A binder for this bacterial DUF3791 domain-containing protein faces a mixed surface. The site is mostly helical, with aromatic and aliphatic side chains lying among charged ones, so an antibody must cover the greasy patches while leaving polar groups a partner or access to water. Every structure and every effect here is a computer prediction, with no laboratory measurement behind it.

The target sequence: MQQEATHIFRAIDDKLMEFVVFAIESAAQKTGIPAPVLYNRLEKVDLITRYLIEGYDMLHTQSREYIADTLIEALDNWERYYKEKEKQS

The starting antibody Fv: VH: QVQLVQSGAEVKKPGSSVKVSCKASGGTFSTRTTSWVRQAPGQGLEYLGWIQPSLDDPKYNEKFKGRVTITADKSTSTAYMELSSLRSEDTAVYYCARDSVPSKTALRLDYWGQGTMVTVSS VL: DVVMTQSPLSLPVTLGQPASISCRSSQSRLALLMAAYLYWFQQRPGQSPRRLIYKASNRDSGVPDRFSGSGSGTDFTLKISRVEAEDVGVYYCMQSLNPPPTFGQGTKLEIK

Here is the predicted structure of the unmutated complex.
């Protein structure tokens, strides 16, 4: 029982990881920004976990274009708020 | 069991400043976002900004044009909101609210303080 | 800023009858995701707001099961299956998908 539950949870994690990679690569292709750069920007504003992972159920059935567009928009919206703090030294 | 206790009511003249405190007890302070929301008499809720104390990184609703300053003191588990250049339309109850989960973008407002009435009149 | 529009703004209800409050978001490009960042709050007379619903449909701990949230895209609904006297107050939806977070105008529920 416990081994079967662990196996099931591992399989779900794999699907989530595949989706995260797919979403970031789709945005990278659309913007021309390298995927590792996008990943770091998304992680800095907490969008990997709170957006892609928590939004998986809503997002994974959507088109590639929708996923890329909404990820880019969310990133731009949240980065604007963080950039104001990066100016002070 | 989390409680947020705010400072008392204030009466201010136009052009002055007010600083409202929000002391947290029970639960973790430094890794949870504290938000500030206001409500003018008979009106709805308006979001002012937030801070995650461990990052010391306040964020603001742009509408307030730099009149709001949000800070936190981790040693006393207290957040502060200061509003400067007060106008009569700033008359409102000011609330602090707090997320129950750690995140720098979690704005879920799980727990609220009792509110602080700020009256601006000449 | 994302505008949240509630209707009705005033809702008189007879005790024991159902009540329904709608909330519409102006966010169209990210609308599919709005449910994950949609919240409902209750403010009883003279009290601070209290969160009732998170992620559009999940009740907070201690919230009676007569409260339910639903909706997707741009349209969301809070329902009370049987209104009780303690339900008097103002109800707000809120979105936190786009900064800054924004609230609806509020719906005042009164007993008739």
């Amino acid at each position: 029982m416990q081994q079967e539950a662990t196996h099931i949870f591992r399989a779900i994690d794999d699907k989530l990881m595949e989706f995260v990679v797919f979403a970031i690569e789709s945005a990278a292709q659309k913007t021309g920004i390298p995927a590792p750069v996008l990943y770091n920007r998304l992680e800095k504003v907490d969008l990997i976990t709170r957006y892609l992972i928590e939004g998986y159920d809503m997002l994974h059935t959507q088109s590639r274009e929708y996923i890329a567009d909404t990820l880019i928009e969310a990133l731009d919206n949240w980065e604007r708020y963080y950039k104001e703090k990066e100016k002070q030294s | 069991q989390v409680q947020l206790v705010q400072s008392g009511a204030e009466v201010k003249k136009p052009g002055s400043s007010v600083k409202v405190s929000c002391k947290a007890s029970g639960g973790t302070f430094s890794t949870r976002t504290t938000s500030w929301v206001r409500q003018a008499p008979g009106q709805g809720l308006e979001y002012l900004g937030w801070i995650q104390p461990s990052l010391d990184d306040p964020k603001y609703n742009e509408k307030f044009k730099g009149r709001v300053t949000i800070t936190a003191d981790k040693s006393t588990s207290t957040a502060y909101m200061e509003l400067s250049s007060l106008r009569s339309e700033d008359t409102a109850v000011y609330y602090c609210a707090r997320d129950s989960v750690p995140s720098k973008t979690a704005l879920r407002l799980d727990y609220w303080g009792q509110g602080t009435m700020v009256t601006v009149s000449s | 800023d994302v505008v949240m529009t509630q209707s009705p703004l005033s809702l008189p209800v007879t005790l024991g009858q159902p009540a329904s409050i709608s909330c519409r978001s102006s966010q169209s490009r990210l609308a599919l995701l709005m449910a994950a960042y949609l919240y409902w709050f209750q403010q009883r007379p003279g009290q601070s707001p209290r969160r009732l619903i998170y992620k559009a449909s999940n009740r907070d701990s201690g919230v009676p099961d007569r409260f339910s949230g639903s909706g997707s895209g741009t349209d969301f609904t809070l329902k009370i299956s049987r209104v009780e006297a303690e339900d008097v107050g103002v109800y707000y939806c809120m979105q936190s998908l786009n900064p800054p977070p924004t609230f609806g105008q509020g719906t005042k529920l009164e007993i008739k």

Numbering runs sequentially along each chain and follows no antibody scheme. At the start, heavy-chain CDR-H2 and CDR-H3 join light-chain CDR-L3 around target W78, Y81 and Y82, while CDR-L1 covers a patch around target Y51, M58 and L59. Each candidate is made from the template, the best design so far, and compared with it.

The first candidate changes heavy-chain P to G at position 58 and T to S at position 105. Here's what the pair does: it keeps predicted affinity about the same. Heavy-chain T105 rests against target W78 and Y82 and hydrogen-bonds to R50. Serine gives up that packing and bonds to target D46 and R50, while the glycine only grazes K85. New polar contacts may offset the loss. The template stays.

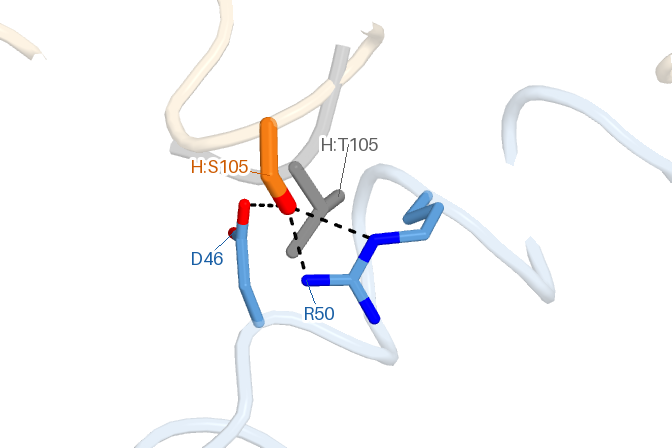
Heavy-chain T to S at position 105 near target D46 and R50, with the old binder laid onto the new pose, the old side chain gray, the new orange and the target blue. Each close-up shows one of several predicted models, with close polar atoms joined by dashes; the text counts only contacts that most of the models share.

Following heavy-chain D to N at position 57 and R to Y at position 108, the modelled complex is about equally stable. The arginine forms a salt bridge with target E54 but sits near the positive R50. Tyrosine replaces both attraction and repulsion with a hydrogen bond to E54, plausibly an even trade. The asparagine loses the aspartate's contact with target K85. Neither mutation is kept.

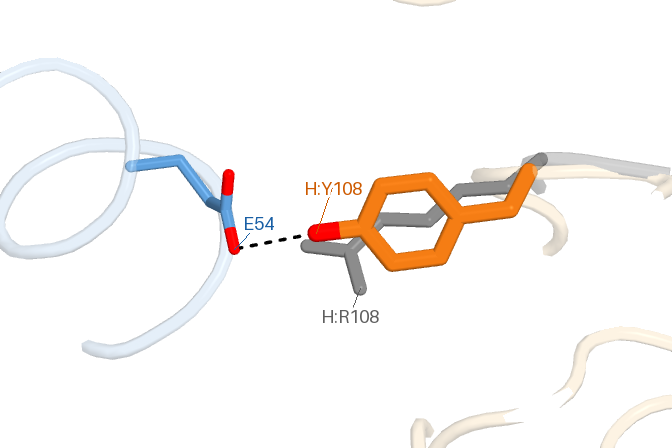
Heavy-chain R to Y at position 108 beside target E54, with the old binder overlaid on the new pose.

With light-chain R to F at position 29 and P to A at position 99, predicted binding holds steady. Phenylalanine exchanges a salt bridge to target E73 for packing along D69, T70 and E73. Alanine retains proline's contact with target W78 and Y81 and makes a backbone hydrogen bond to N77. The template is unchanged.

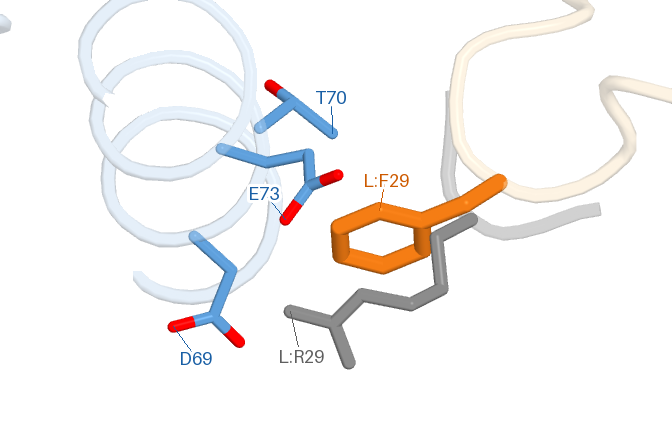
Light-chain R to F at position 29, with target D69, T70 and E73.

Now take light-chain R to K at position 29 and L to Y at position 33. They leave computed affinity essentially unchanged. Lysine preserves the salt bridge to target E73, and tyrosine preserves leucine's packing against Y51 and L59 while adding a hydrogen bond to T70. Both appear able to do the old jobs, but neither is carried forward.

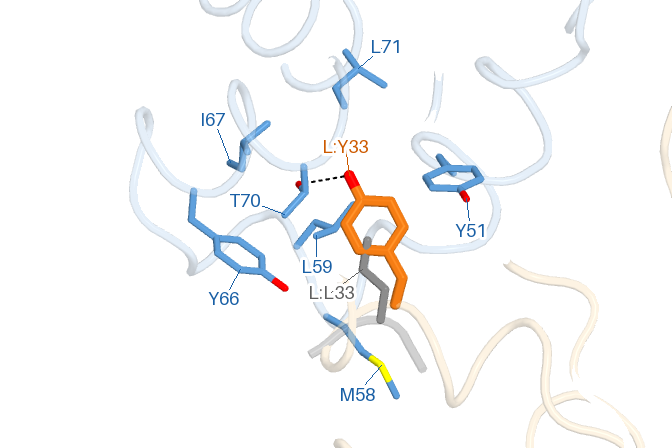
Light-chain L to Y at position 33 among target residues including Y51, L59 and T70.

Following heavy-chain V to Y at position 101, the complex is predicted to be about as stable as before. Neither side chain makes a lasting contact with the target, so the larger ring seems to have little to offer here. The starting design remains the template.

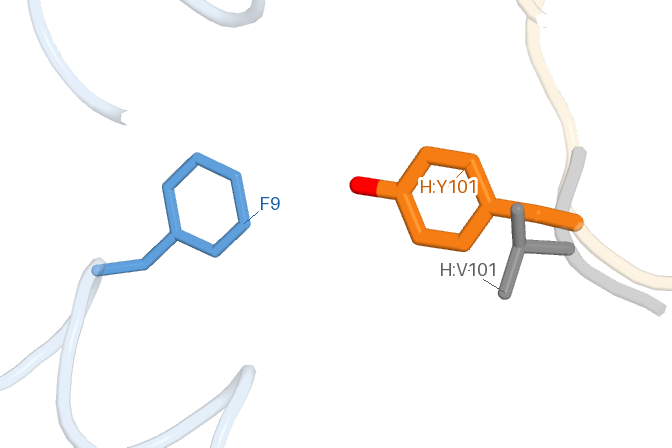
Heavy-chain V to Y at position 101, with target F9.

With light-chain A to S at position 35 and A to N at position 36, predicted binding improves greatly. Neither CDR-L1 alanine engages the target consistently. The serine now brushes target M58, the asparagine hydrogen-bonds to the backbone of E54, and light-chain L33 also comes to rest against target M58. An amide can satisfy a backbone group as a methyl cannot, which may anchor the loop, though the two mutations cannot be credited separately. This candidate becomes the template.

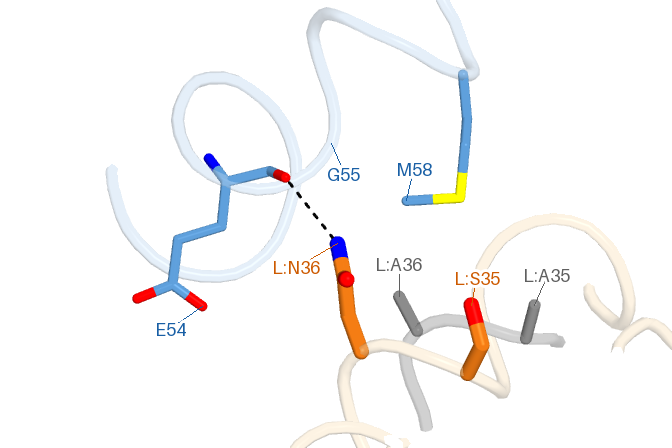
Light-chain A to S at position 35 and A to N at position 36, with target E54, G55 and M58.

Here's what light-chain R to Y at position 29 does to this binder: it sharply lowers predicted affinity. The ring lies along target D69, T70 and E73, and the residue hydrogen-bonds to D69 and Y66, but the salt bridge to E73 disappears. That charge pair may matter in this template. Phenylalanine lost it without net cost, though in the earlier template and alongside another mutation. Arginine stays.

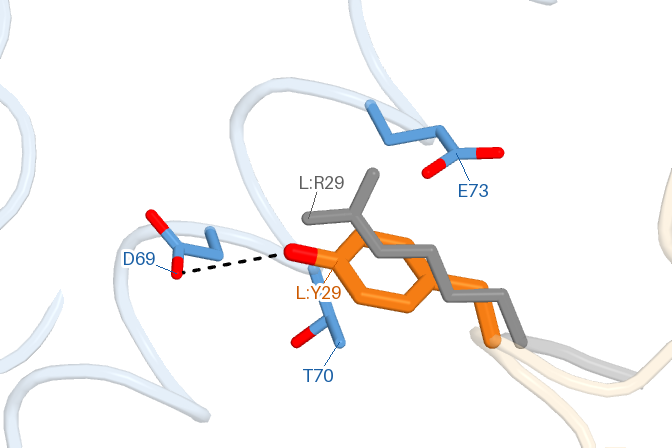
Light-chain R to Y at position 29, with target D69, T70 and E73.

Following light-chain L to F at position 30 and N to H at position 98, the modelled complex is less stable. Leucine sits against target T70, E73 and A74, whereas phenylalanine trades A74 for D69. Histidine turns a glancing contact with target N77 into a hydrogen bond, but light-chain K55 loses its salt bridge to target E54. The bulkier ring may shift the fit, although either mutation could be responsible. Both are dropped.

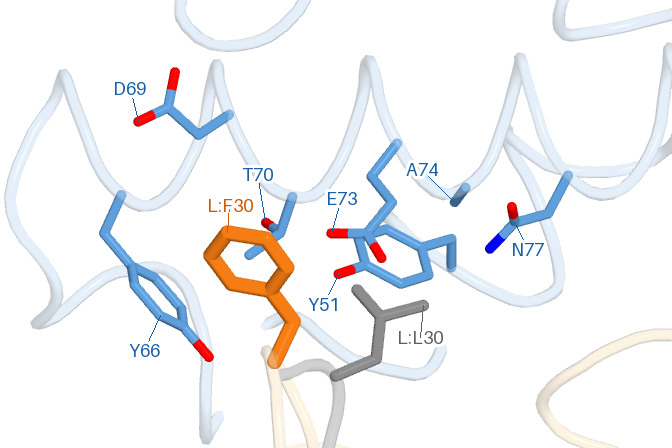
Light-chain L to F at position 30 among target residues including D69, T70, E73 and A74.

With heavy-chain V to Y at position 101, now made on the current template, predicted binding improves. Valine has no lasting contact, while tyrosine just reaches target T49 and E54. Elsewhere, heavy-chain W50 gains a hydrogen bond to target Y82. These small changes do not fully explain the gain, but notice that a mutation neutral in one background can help in another. This candidate becomes the template.

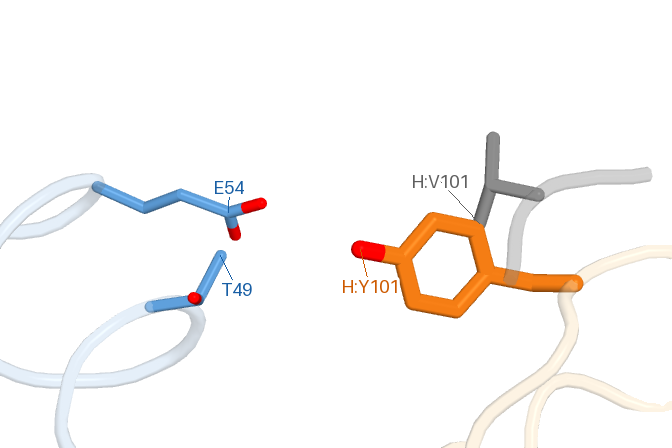
Heavy-chain V to Y at position 101, with target T49 and E54.

Consider heavy-chain K to Y at position 59. It lowers expected affinity. Lysine lies against target Y81 and Y82 and hydrogen-bonds to the Y81 backbone; tyrosine keeps only the Y81 packing. Heavy-chain W50 and K104 also lose their hydrogen bonds to target Y82. A flexible chain with a polar tip seems to suit this spot better than a rigid ring, and lysine is retained.

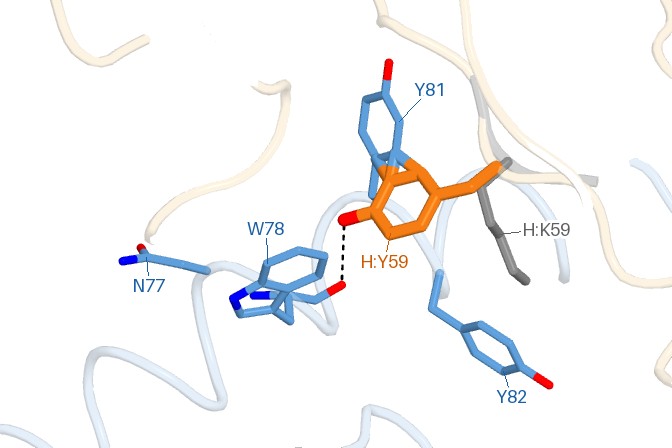
Heavy-chain K to Y at position 59 near target N77, W78, Y81 and Y82, with the old binder overlaid on the new pose.

Following heavy-chain T to S at position 105 and light-chain L to I at position 33, the predicted complex is far less stable. In this template, threonine touches target V45 and W78 and hydrogen-bonds to the V45 backbone. Serine loses both V45 interactions, while isoleucine keeps leucine's partners, target Y51, M58 and L59. The contacts point toward the serine without isolating it. The template stands.

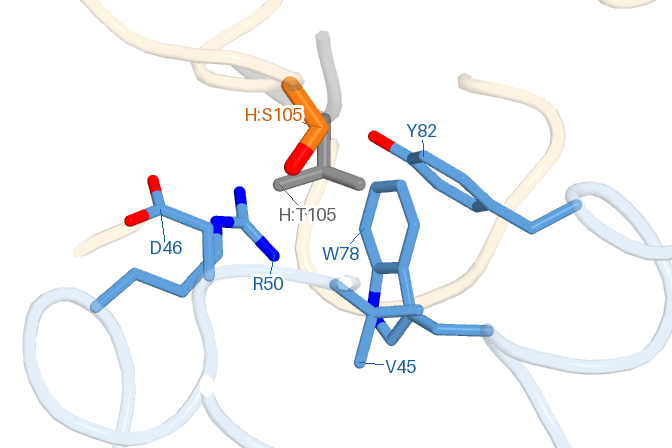
Heavy-chain T to S at position 105, with target V45, D46, R50, W78 and Y82.

With heavy-chain S to G at position 103 and T to S at position 105, computed binding weakens greatly. Glycine lacks the hydroxyl of the serine it replaces, and a hydrogen bond to target D46 goes. The new serine at position 105 bonds to the target V45 backbone but no longer packs against that residue. Neither mutation is kept.

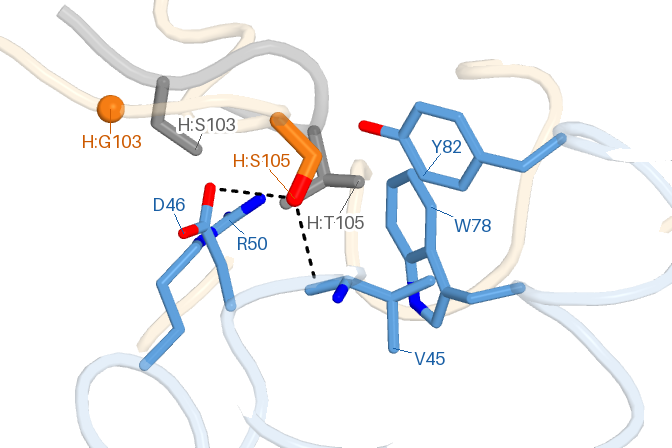
Heavy-chain S to G at position 103 and T to S at position 105, with target V45, D46, R50, W78 and Y82.

Here's what heavy-chain T to S at position 105 does alone: it sharply lowers predicted affinity. The hydrogen bonds to target V45 and R50 survive, but the V45 packing goes, and heavy-chain W50, K59 and K104 lose contacts around target Y81 and Y82. Threonine's methyl group probably helps seat the loop. The starting design lacks that V45 packing, which may be why the first candidate tolerates serine. Threonine stays.

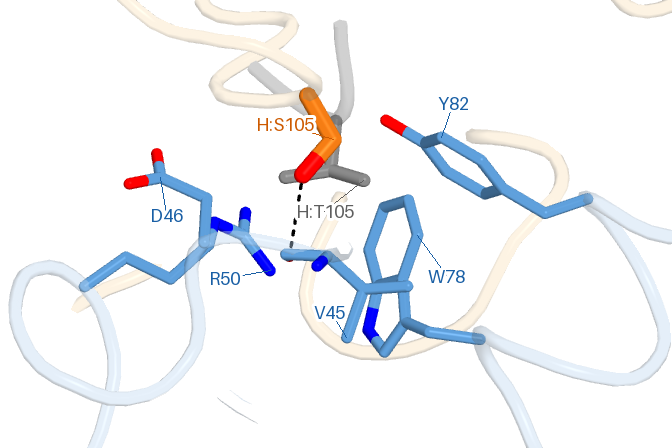
Heavy-chain T to S at position 105 as a single mutation, with target V45, D46, R50, W78 and Y82.

Following light-chain P to T at position 99, the modelled complex is much less stable. Proline nestles against target N77, W78 and Y81. Threonine keeps the aromatic contacts and hydrogen-bonds to N77, yet heavy-chain W50 and K59 lose their bonds to target Y82 and Y81. A local gain seems to come at the neighbouring chain's expense, and the mutation is dropped.

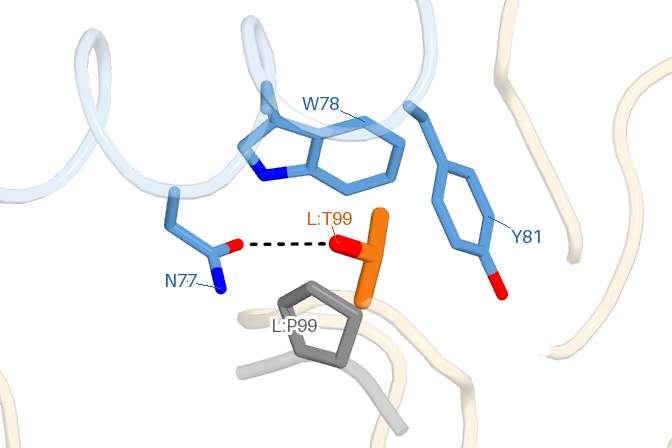
Light-chain P to T at position 99, with target N77, W78 and Y81.

With light-chain P to G at position 99, predicted binding weakens severely. Glycine makes a backbone hydrogen bond to target N77 but loses all of proline's packing, and the same heavy-chain bonds vanish. Since alanine was tolerated in an earlier pair, the preference may be for a compact nonpolar side chain. Proline remains.

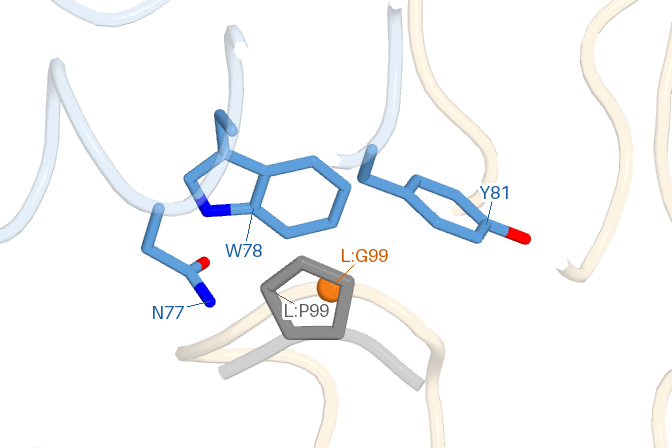
Light-chain P to G at position 99, with target N77, W78 and Y81.

Take light-chain L to T at position 32 and N to K at position 36. Together they greatly lower computed affinity. Threonine keeps contact with target M58 and Y66, adding a hydrogen bond to the latter, but loses Q62. Lysine forms a salt bridge with target D57 and touches M58, giving up the bond to the E54 backbone. The new polar contacts apparently cannot replace the old fit, though the cost cannot be assigned to either mutation. Both are discarded.

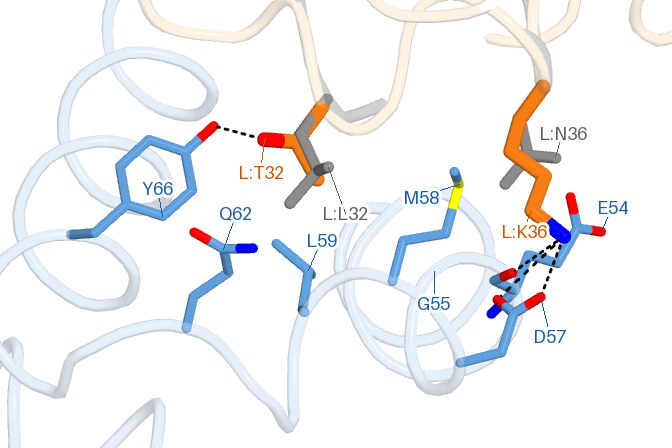
Light-chain L to T at position 32 and N to K at position 36 near target E54, D57, M58, Q62 and Y66.

Following light-chain Q to V at position 27 and S to Y at position 96, the complex is predicted to be less stable. Valine loses a faint contact with target E73, and tyrosine presses against W78 where serine only grazes it. Heavy-chain W50 loses its hydrogen bond to target Y82, so the added bulk may disturb the aromatic patch, but the cause is uncertain. The template is retained.

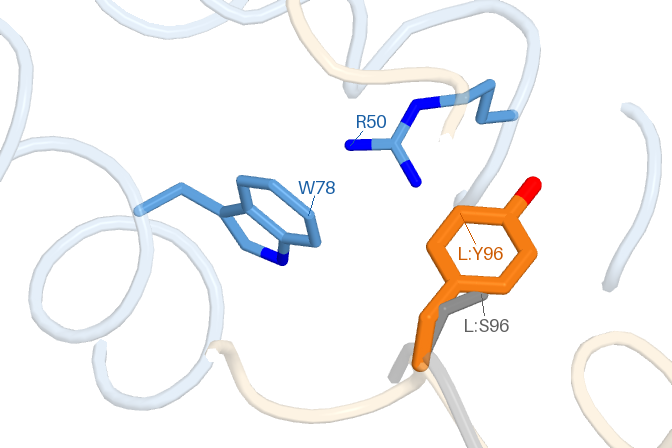
Light-chain S to Y at position 96, with target R50 and W78.

The best design overall carries light-chain A to S at position 35, light-chain A to N at position 36 and heavy-chain V to Y at position 101. It is predicted to bind far better than the start, with a confidently modelled interface.

Its sequence: VH: QVQLVQSGAEVKKPGSSVKVSCKASGGTFSTRTTSWVRQAPGQGLEYLGWIQPSLDDPKYNEKFKGRVTITADKSTSTAYMELSSLRSEDTAVYYCARDSYPSKTALRLDYWGQGTMVTVSS VL: DVVMTQSPLSLPVTLGQPASISCRSSQSRLALLMSNYLYWFQQRPGQSPRRLIYKASNRDSGVPDRFSGSGSGTDFTLKISRVEAEDVGVYYCMQSLNPPPTFGQGTKLEIK

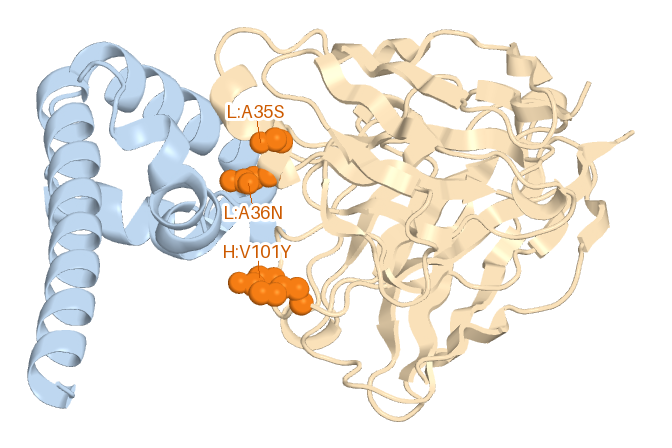
The whole final complex, with the target pale blue, the binder pale orange and side chains that differ from the start as orange spheres.

What does this target want from a binder? Around target W78, Y81 and Y82, the predictions favor close packing supported by hydrogen bonds, supplied by heavy-chain W50, K59, K104 and L107 and light-chain L97 and P99. Heavy-chain T105 offers both a hydroxyl and a methyl beside target V45, and heavy-chain S103 offers a hydrogen bond to target D46.

Across the patch around target Y51, M58, L59 and T70, they favor keeping the aliphatic light-chain L30, L32 and L33, bordered by polar partners. Light-chain R29 and K55 pair with target E73 and E54, and the small polar light-chain S35 and N36 extend the contact to target M58 and the E54 backbone. With that pair present, tyrosine is favored at heavy-chain position 101.

In the improved templates, the predictions argue against serine at heavy-chain position 105, threonine or glycine at light-chain position 99, and tyrosine in place of light-chain R29 or heavy-chain K59. They favor preserving the residues that already fit and extending the interface from loop positions that have yet to engage the target.